Recognition of glutaredoxin-2 by a nanobody

A protein surface that mixes nonpolar side chains, charged groups and exposed backbone poses a problem of compromise. A partner must cover the nonpolar parts without stranding polar groups that were previously satisfied by water. Here the surface belonged to vertebrate mitochondrial glutaredoxin-2, and the partner was a nanobody, which binds mainly through three loops, CDR1 to CDR3. All structures and binding outcomes below came from computation, and none was measured.

Target sequence: MGNALWTRPPDTAEGEYVRDTVASNCVVIFSKTACPYCTMAKRAFDEIGARYLAVELDRRADGRALQQALALATGARTVPQVFVNGRCIGGGTETQRLSQQGRLAALVAKCRLPDAGTANAEAAGAER

Starting nanobody: QVQLQESGGGLVQAGGSLRLSCAASGSFFSFDPMGWYRQAPGKEREFVAGIGPLGGTNYADSVKGRFTISRDNDTVYLQMNSLKPEDTAVYYCAAWEKVFSIREEDAAYWGQGTQVTVSS

The two are predicted to dock like this:
């Protein structure tokens, strides 16, 4: 059988970037700078005091290729695509709902940071 | 813990349709991927269809255009149209805890399977 197109990022530099970035950071938001739903997602993390890595696709030369790699990995070309602890939690609306339910903070608190994740150590917390 | 429960299998004549359902219960995270594998007698289990965290779908080439996967919260459905005898198999529901995999070896949870038999 042929490869499932969205089961993983493609074996390209852009695919590797997506996989590595999601695996190395507690919170990753694939975003565009003028997108209202992207702002909504960012605000949700700001409100719980969680740091995030925003990958601004419209500010990168490889942005179209990254957006394509995301589509192959998740099945969607839309932004934002929000990842916490290596798991996709949806877009801006879904992130806001989780925050309103108090569940976003709980997801962030369960993050297992890489040993080099010093910039967000207190916000990411230990697994407790 | 997450438990997956399939239903909707049965006997149908070639050209017919069946709809499989799989309900996830327990502490399931509703954005995790879900999907279907199948195993015919004497063959290895093979991927059929999957639905991702943002609603994107993927299908094995052998079922494209005939099968449709969909999701309603923690329940995934497989609509199987234009069934052929070679679709005869035990169909297994699976769920993943990793957004970037629907590979068989990466599945976190499996259902017990439901038999689909397509007679000629």
């Amino acid at each position: 059988m042929g490869n499932a197109l969205w089961t993983r990022p493609p074996d390209t530099a852009e695919g590797e970037y997506v996989r590595d970035t999601v695996a190395s950071n507690c919170v990753v938001i694939f975003s565009k700078t003028a997108c209202p739903y992207c702002t909504m997602a960012k605000r949700a993390f700001d409100e719980i005091g969680a740091r995030y890595l925003a990958v601004e696709l419209d500010r990168r030369a490889d942005g179209r290729a990254l957006q394509q790699a995301l589509a192959l990995a998740t099945g969607a070309r839309t932004v934002p695509q929000v990842f916490v602890n290596g798991r996709c939690i949806g877009g801006g609306t879904e992130t806001q709902r989780l925050s309103q339910q108090g569940r976003l903070a709980a997801l962030v608190a369960k993050c297992r940071l890489p040993d080099a994740g010093t910039a967000n150590a207190e916000a990411a917390g230990a697994e407790r | 813990q997450v438990q997956l429960q399939e239903s909707g299998g049965g006997l149908v004549q070639a050209g017919g349709s069946l709809r499989l359902s799989c309900a996830a219960s327990g502490s399931f995270f509703s954005f995790d991927p879900m999907g279907w594998y199948r195993q015919a007698p004497g063959k290895e289990r093979e991927f059929v269809a999957g639905i991702g965290p943002l609603g994107g779908t993927n299908y094995a080439d052998s079922v494209k255009g005939r099968f449709t996967i969909s999701r309603d919260n923690d329940t995934v459905y497989l609509q199987m149209n234009s069934l052929k005898p070679e679709d005869t198999a035990v169909y297994y529901c699976a769920a993943w805890e990793k957004v970037f995999s629907i590979r068989e070896e990466d599945a976190a949870y499996w259902g017990q399977g439901t038999q689909v038999t397509v007679s000629s």

Numbering is sequential along each chain and follows no antibody scheme. Each mutant was made from the running best and compared with it. The starting nanobody held that place at the outset, although the calculation could not position it reliably on the target.

(1) F29S+F31I replaced two aromatic residues in the binder's CDR1, neither of which had assignable contacts. The mutant was inferior by the score and was set aside. Its position also remained uncertain, so no interaction could be identified to explain the difference.

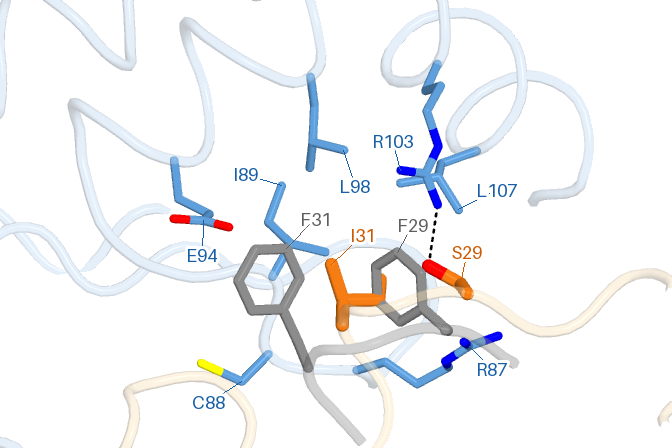
F29S+F31I near target Arg87, Ile89, Leu98 and Leu107, with old side chains in gray, new ones in orange and target residues in blue. Throughout, dashed lines are the polar contacts of just the one model drawn; the description keeps to bonds found in a majority of the models.

(2) F31R+L54H put polar side chains in place of nonpolar ones in CDR1 and CDR2, where the original partners were unknown. This mutant was predicted to bind worse. Giving up nonpolar surface may have been costly, but without a dependable model of the complex that remained conjecture.

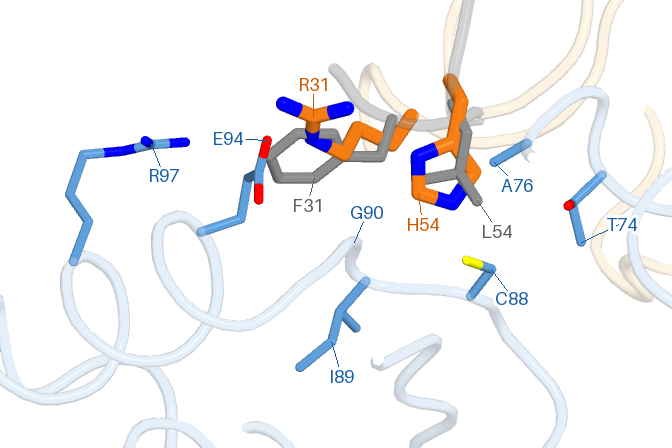
F31R+L54H with target Thr74, Ala76, Cys88, Ile89 and Glu94.

(3) F31Y+G50M added a hydroxyl to the binder's Phe31 and a flexible side chain at its Gly50, two residues with no established contacts. Predicted affinity was essentially unchanged. No clear binding mode emerged, and the starting design stayed the running best.

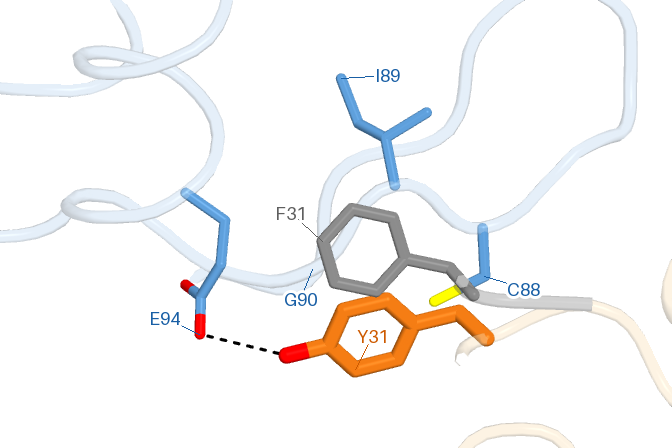
F31Y beside target Cys88, Ile89, Gly90 and Glu94.

(4) F31I+I102Y exchanged aromatic for aliphatic in CDR1 and did the reverse in CDR3, again at positions without known partners. The calculation favored the pair, which became the running best. The nanobody now had a well-defined position, with its Ile31 against target Ile89. Its Tyr102 lay on target Trp6 and hydrogen-bonded to the backbone of target Ala73. Tyrosine plausibly suited a spot offering both a ring and a polar group, but neither mutation was tested alone.

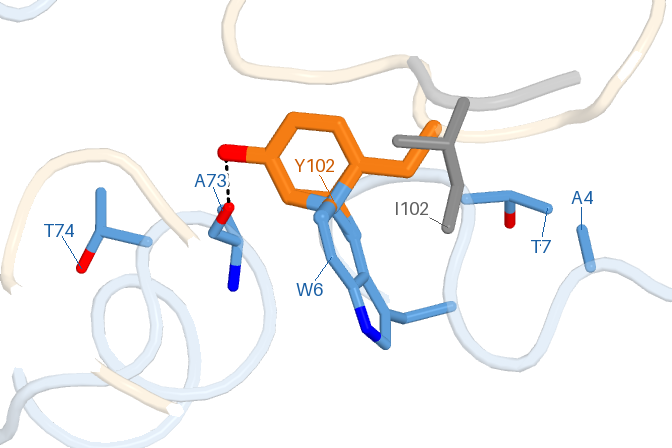
I102Y with target Trp6, Thr7, Ala73 and Thr74.

(5) I31E+F100I altered the binder's Ile31, which touched target Ile89, and its Phe100, which nestled among target Pro9, Val18, Arg19, Val22, Ala73 and Phe83. The result was a large predicted loss. The complex could no longer be modelled with confidence. A carboxylate beside a nonpolar residue and a smaller occupant for a broad hydrophobic patch were both plausible causes.

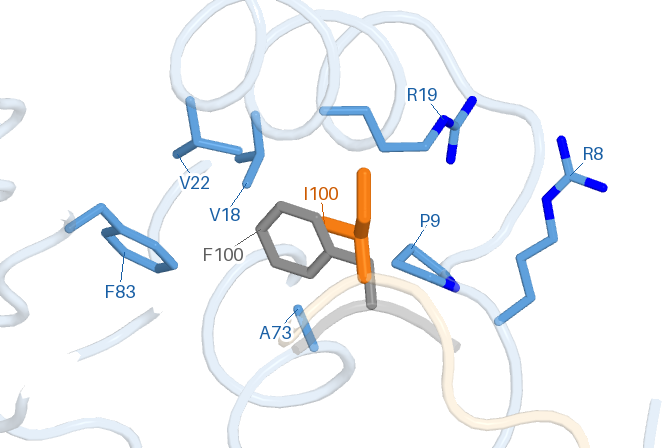
F100I among target Pro9, Val18, Arg19, Val22, Ala73 and Phe83.

(6) D32G removed the CDR1 carboxylate that formed a salt bridge with target Arg87. Predicted affinity decreased sharply, and the binding mode became uncertain. This single mutation suggested that the ion pair helped anchor the loop, although the flexibility of glycine could also have contributed.

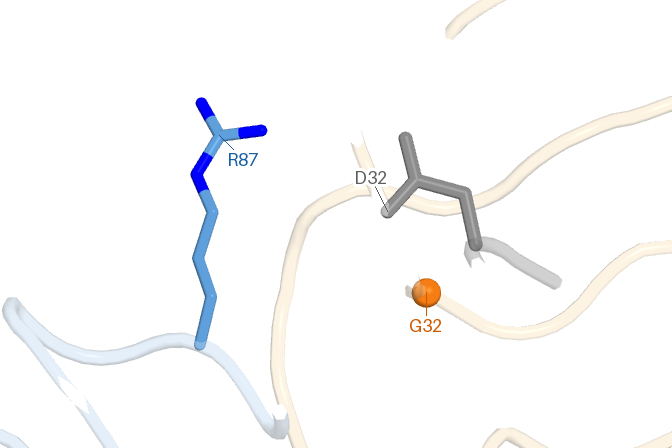
D32G opposite target Arg87.

(7) G52A added a methyl group in CDR2, where the binder's Gly52 only grazed target Trp6 and Thr74. The mutant was far superior by the score and was carried forward. Ala52 rested on target Thr74, and the binder's Leu54 gained a backbone-to-backbone hydrogen bond with that same residue. Binder Lys98 also reached target Gly86, while framework Phe47 left target Asn3. The methyl probably filled a small gap and steadied the loop for backbone pairing.

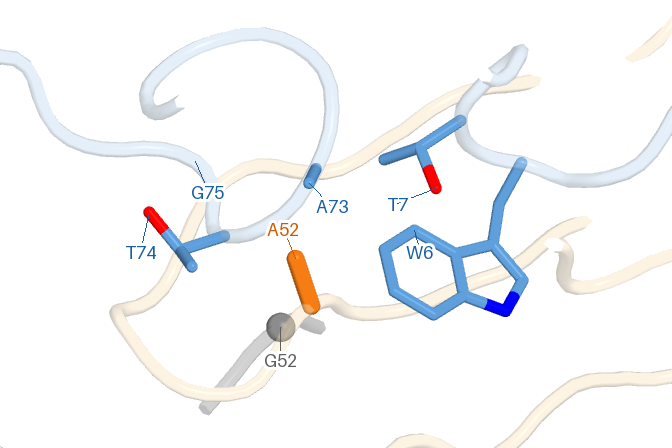
G52A near target Trp6, Ala73, Thr74 and Gly75.

(8) F29H put a smaller, more polar ring at the binder's Phe29, which lay against target Arg87, Ile89 and Leu98. The calculation showed no clear preference, and the running best was retained. His29 instead met target Arg103 and Leu107, while binder Glu97 gained contact with target Arg87. The new contacts apparently compensated for the old.

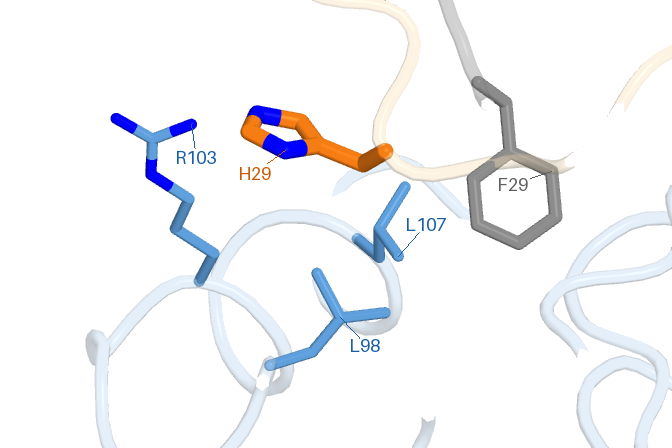
F29H with target Leu98, Arg103 and Leu107, the old binder overlaid on the new pose.

(9) P53G+Y102W changed the binder's Pro53, in contact with target Thr74 and Cys88, and its Tyr102, then touching target Leu5 and Trp6. This mutant was strongly disfavored by the calculation. No reliable complex remained. Glycine may have loosened CDR2, or the larger indole may have fitted poorly in place of tyrosine, and the two effects could not be separated.

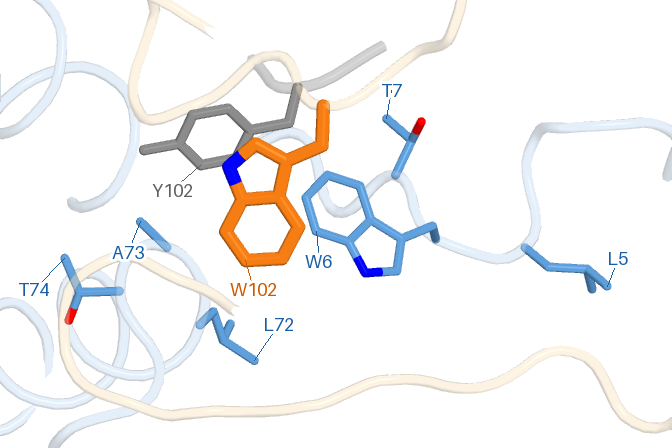
Y102W with target Leu5, Trp6, Leu72 and Ala73.

(10) S30Y+N58Y introduced two tyrosines. The binder's Ser30 had no persistent partner, whereas its Asn58 touched target Trp6 and hydrogen-bonded to the backbone of target Leu5 and Trp6. Predicted affinity increased greatly, making this the running best. The nanobody shifted, and its Tyr30 covered target Arg87, Ile89 and Leu107, while its Tyr58 touched Trp6 without the former hydrogen bonds. Binder Ile31 paired its backbone with that of target Cys88, and binder Phe29 moved from target Arg87 and Ile89 toward target Arg103. Added nonpolar contact and backbone pairing offered a likely explanation.

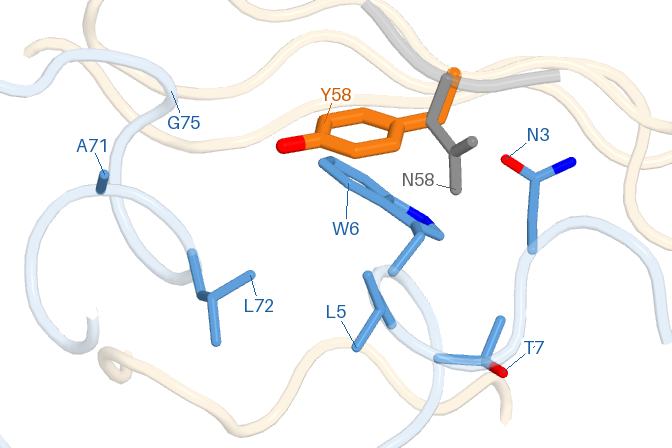
N58Y near target Asn3, Leu5, Trp6 and Leu72.

(11) Y30H shrank the binder ring that spanned target Arg87, Ile89 and Leu107. A predicted loss followed, and tyrosine was kept. His30 found no lasting partner, binder Phe29 returned to target Arg87 and Ile89, and the backbone hydrogen bond between binder Ile31 and target Cys88 disappeared. Like serine, histidine seemed too small or too polar to hold this patch.

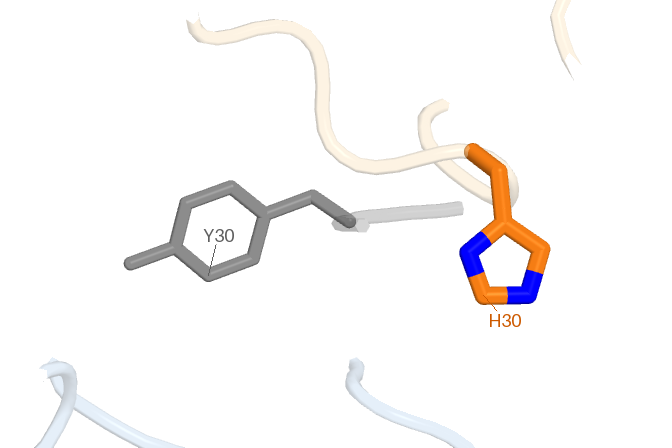
Y30H with the old binder overlaid on the new pose and no target residue near enough to draw.

(12) Y58N restored asparagine in CDR2, where the binder's Tyr58 leaned on target Trp6. The mutant was about equal by the score and was not adopted. Asn58 made no consistent contact, so the ring appeared dispensable. Because this mutant retained Tyr30, it pointed to S30Y as the main source of the predicted gain in mutant 10.

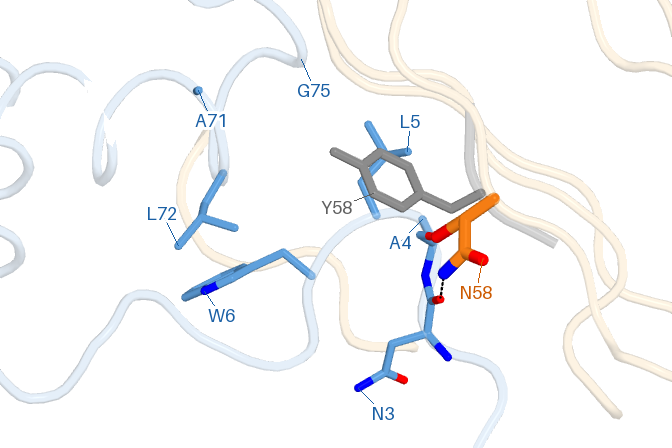
Y58N near target Leu5, Trp6, Ala71 and Leu72.

(13) I31W+G50V enlarged two binder residues. Ile31 touched target Ile89 and paired with the backbone of target Cys88, while Gly50 scarcely reached target Trp6. The mutant was predicted to bind much worse. Trp31 still met Ile89 but lost the backbone bond, Val50 had no stable partner, and binder Phe29 left target Leu98. A new hydrogen bond from binder Tyr58 to the backbone of target Leu72 was not enough to compensate. The indole may have pushed CDR1 out of register, though a cost from valine could not be excluded.

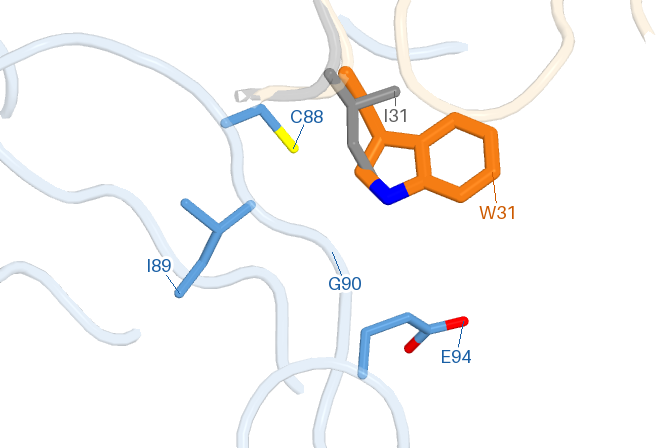
I31W beside target Cys88, Ile89, Gly90 and Glu94.

(14) Y58N+V99I combined the reversion at the binder's Tyr58, a neighbor of target Trp6, with an extra carbon at its Val99, which touched target Phe83. Predicted affinity hardly moved, and the running best stood. Asn58 contacted Trp6 this time, and Ile99 reached target Arg19, Val22, Ala73 and Phe83. The wider contact brought no evident benefit, perhaps because valine already covered what mattered.

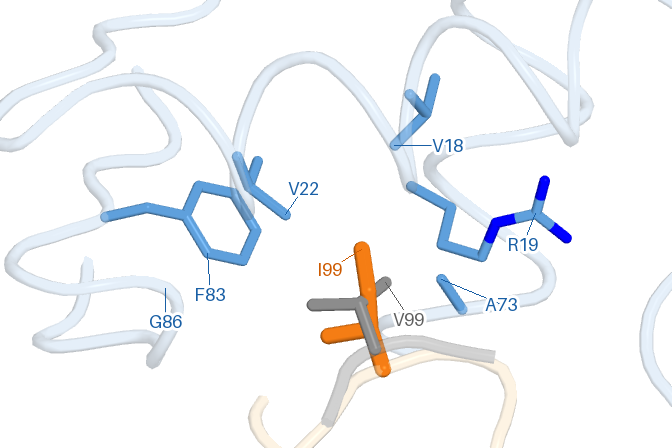
V99I among target Arg19, Val22, Ala73 and Phe83.

(15) G50L+V99I enlarged the binder's Gly50, at the fringe of target Trp6, and its Val99, next to target Phe83. There was no appreciable predicted gain or loss, so neither mutation was kept. Ile99 touched target Ala73 and Phe83, Leu50 did not engage the target steadily, and binder Trp96 lost contact with Trp6. The added bulk seemed to be tolerated without being useful.

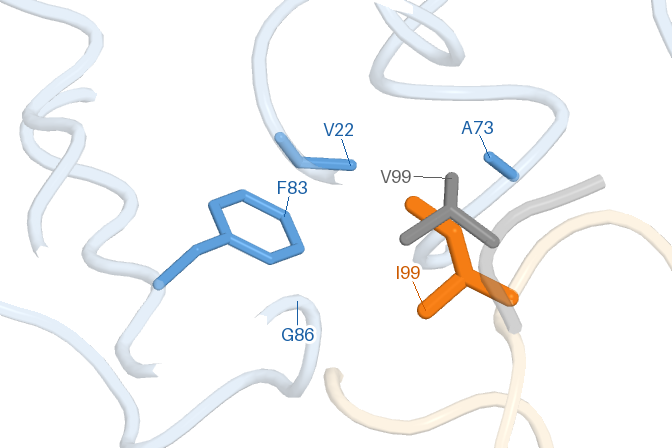
V99I with target Val22, Ala73, Phe83 and Gly86.

The best design overall was mutant 10, which carried S30Y+F31I+G52A+N58Y+I102Y. It had a confidently modelled interface and was predicted to bind far better than the starting nanobody.

Final nanobody: QVQLQESGGGLVQAGGSLRLSCAASGSFFYIDPMGWYRQAPGKEREFVAGIAPLGGTYYADSVKGRFTISRDNDTVYLQMNSLKPEDTAVYYCAAWEKVFSYREEDAAYWGQGTQVTVSS

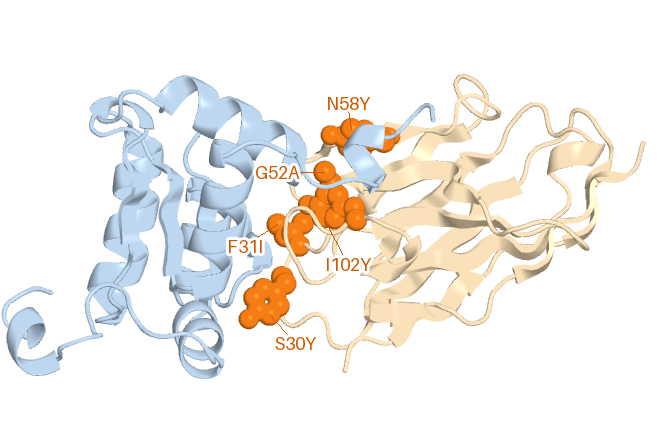
The whole final complex, with the target in pale blue, the binder in pale orange and the side chains that differ from the start as orange spheres.

The predictions favored a binder that combined nonpolar packing with a few well-placed polar bonds. In CDR1, this meant a large aromatic at position 30 over target Arg87, Ile89 and Leu107, and an acidic residue at 32 facing Arg87, which also formed a salt bridge with binder Glu97. In CDR2, it meant a small methyl side chain at 52 against target Thr74. Backbone hydrogen bonds from binder Ile31 to target Cys88 and from binder Leu54 to target Thr74 accompanied these contacts.

With evidence only from paired mutations, the predictions also favored aliphatic Ile31, rigid Pro53, aromatic Phe100 on the patch around target Val18 and Ala73, and Tyr102 beside target Trp6. Binder positions 29, 58 and 99 allowed some variation, and bulk at 50 showed no benefit. The clearest changes to avoid were glycine at 32 or 52 and serine or histidine at 30. Charge or great bulk at 31, glycine at 53, isoleucine at 100 and tryptophan at 102 appeared only in disfavored pairs and warranted caution.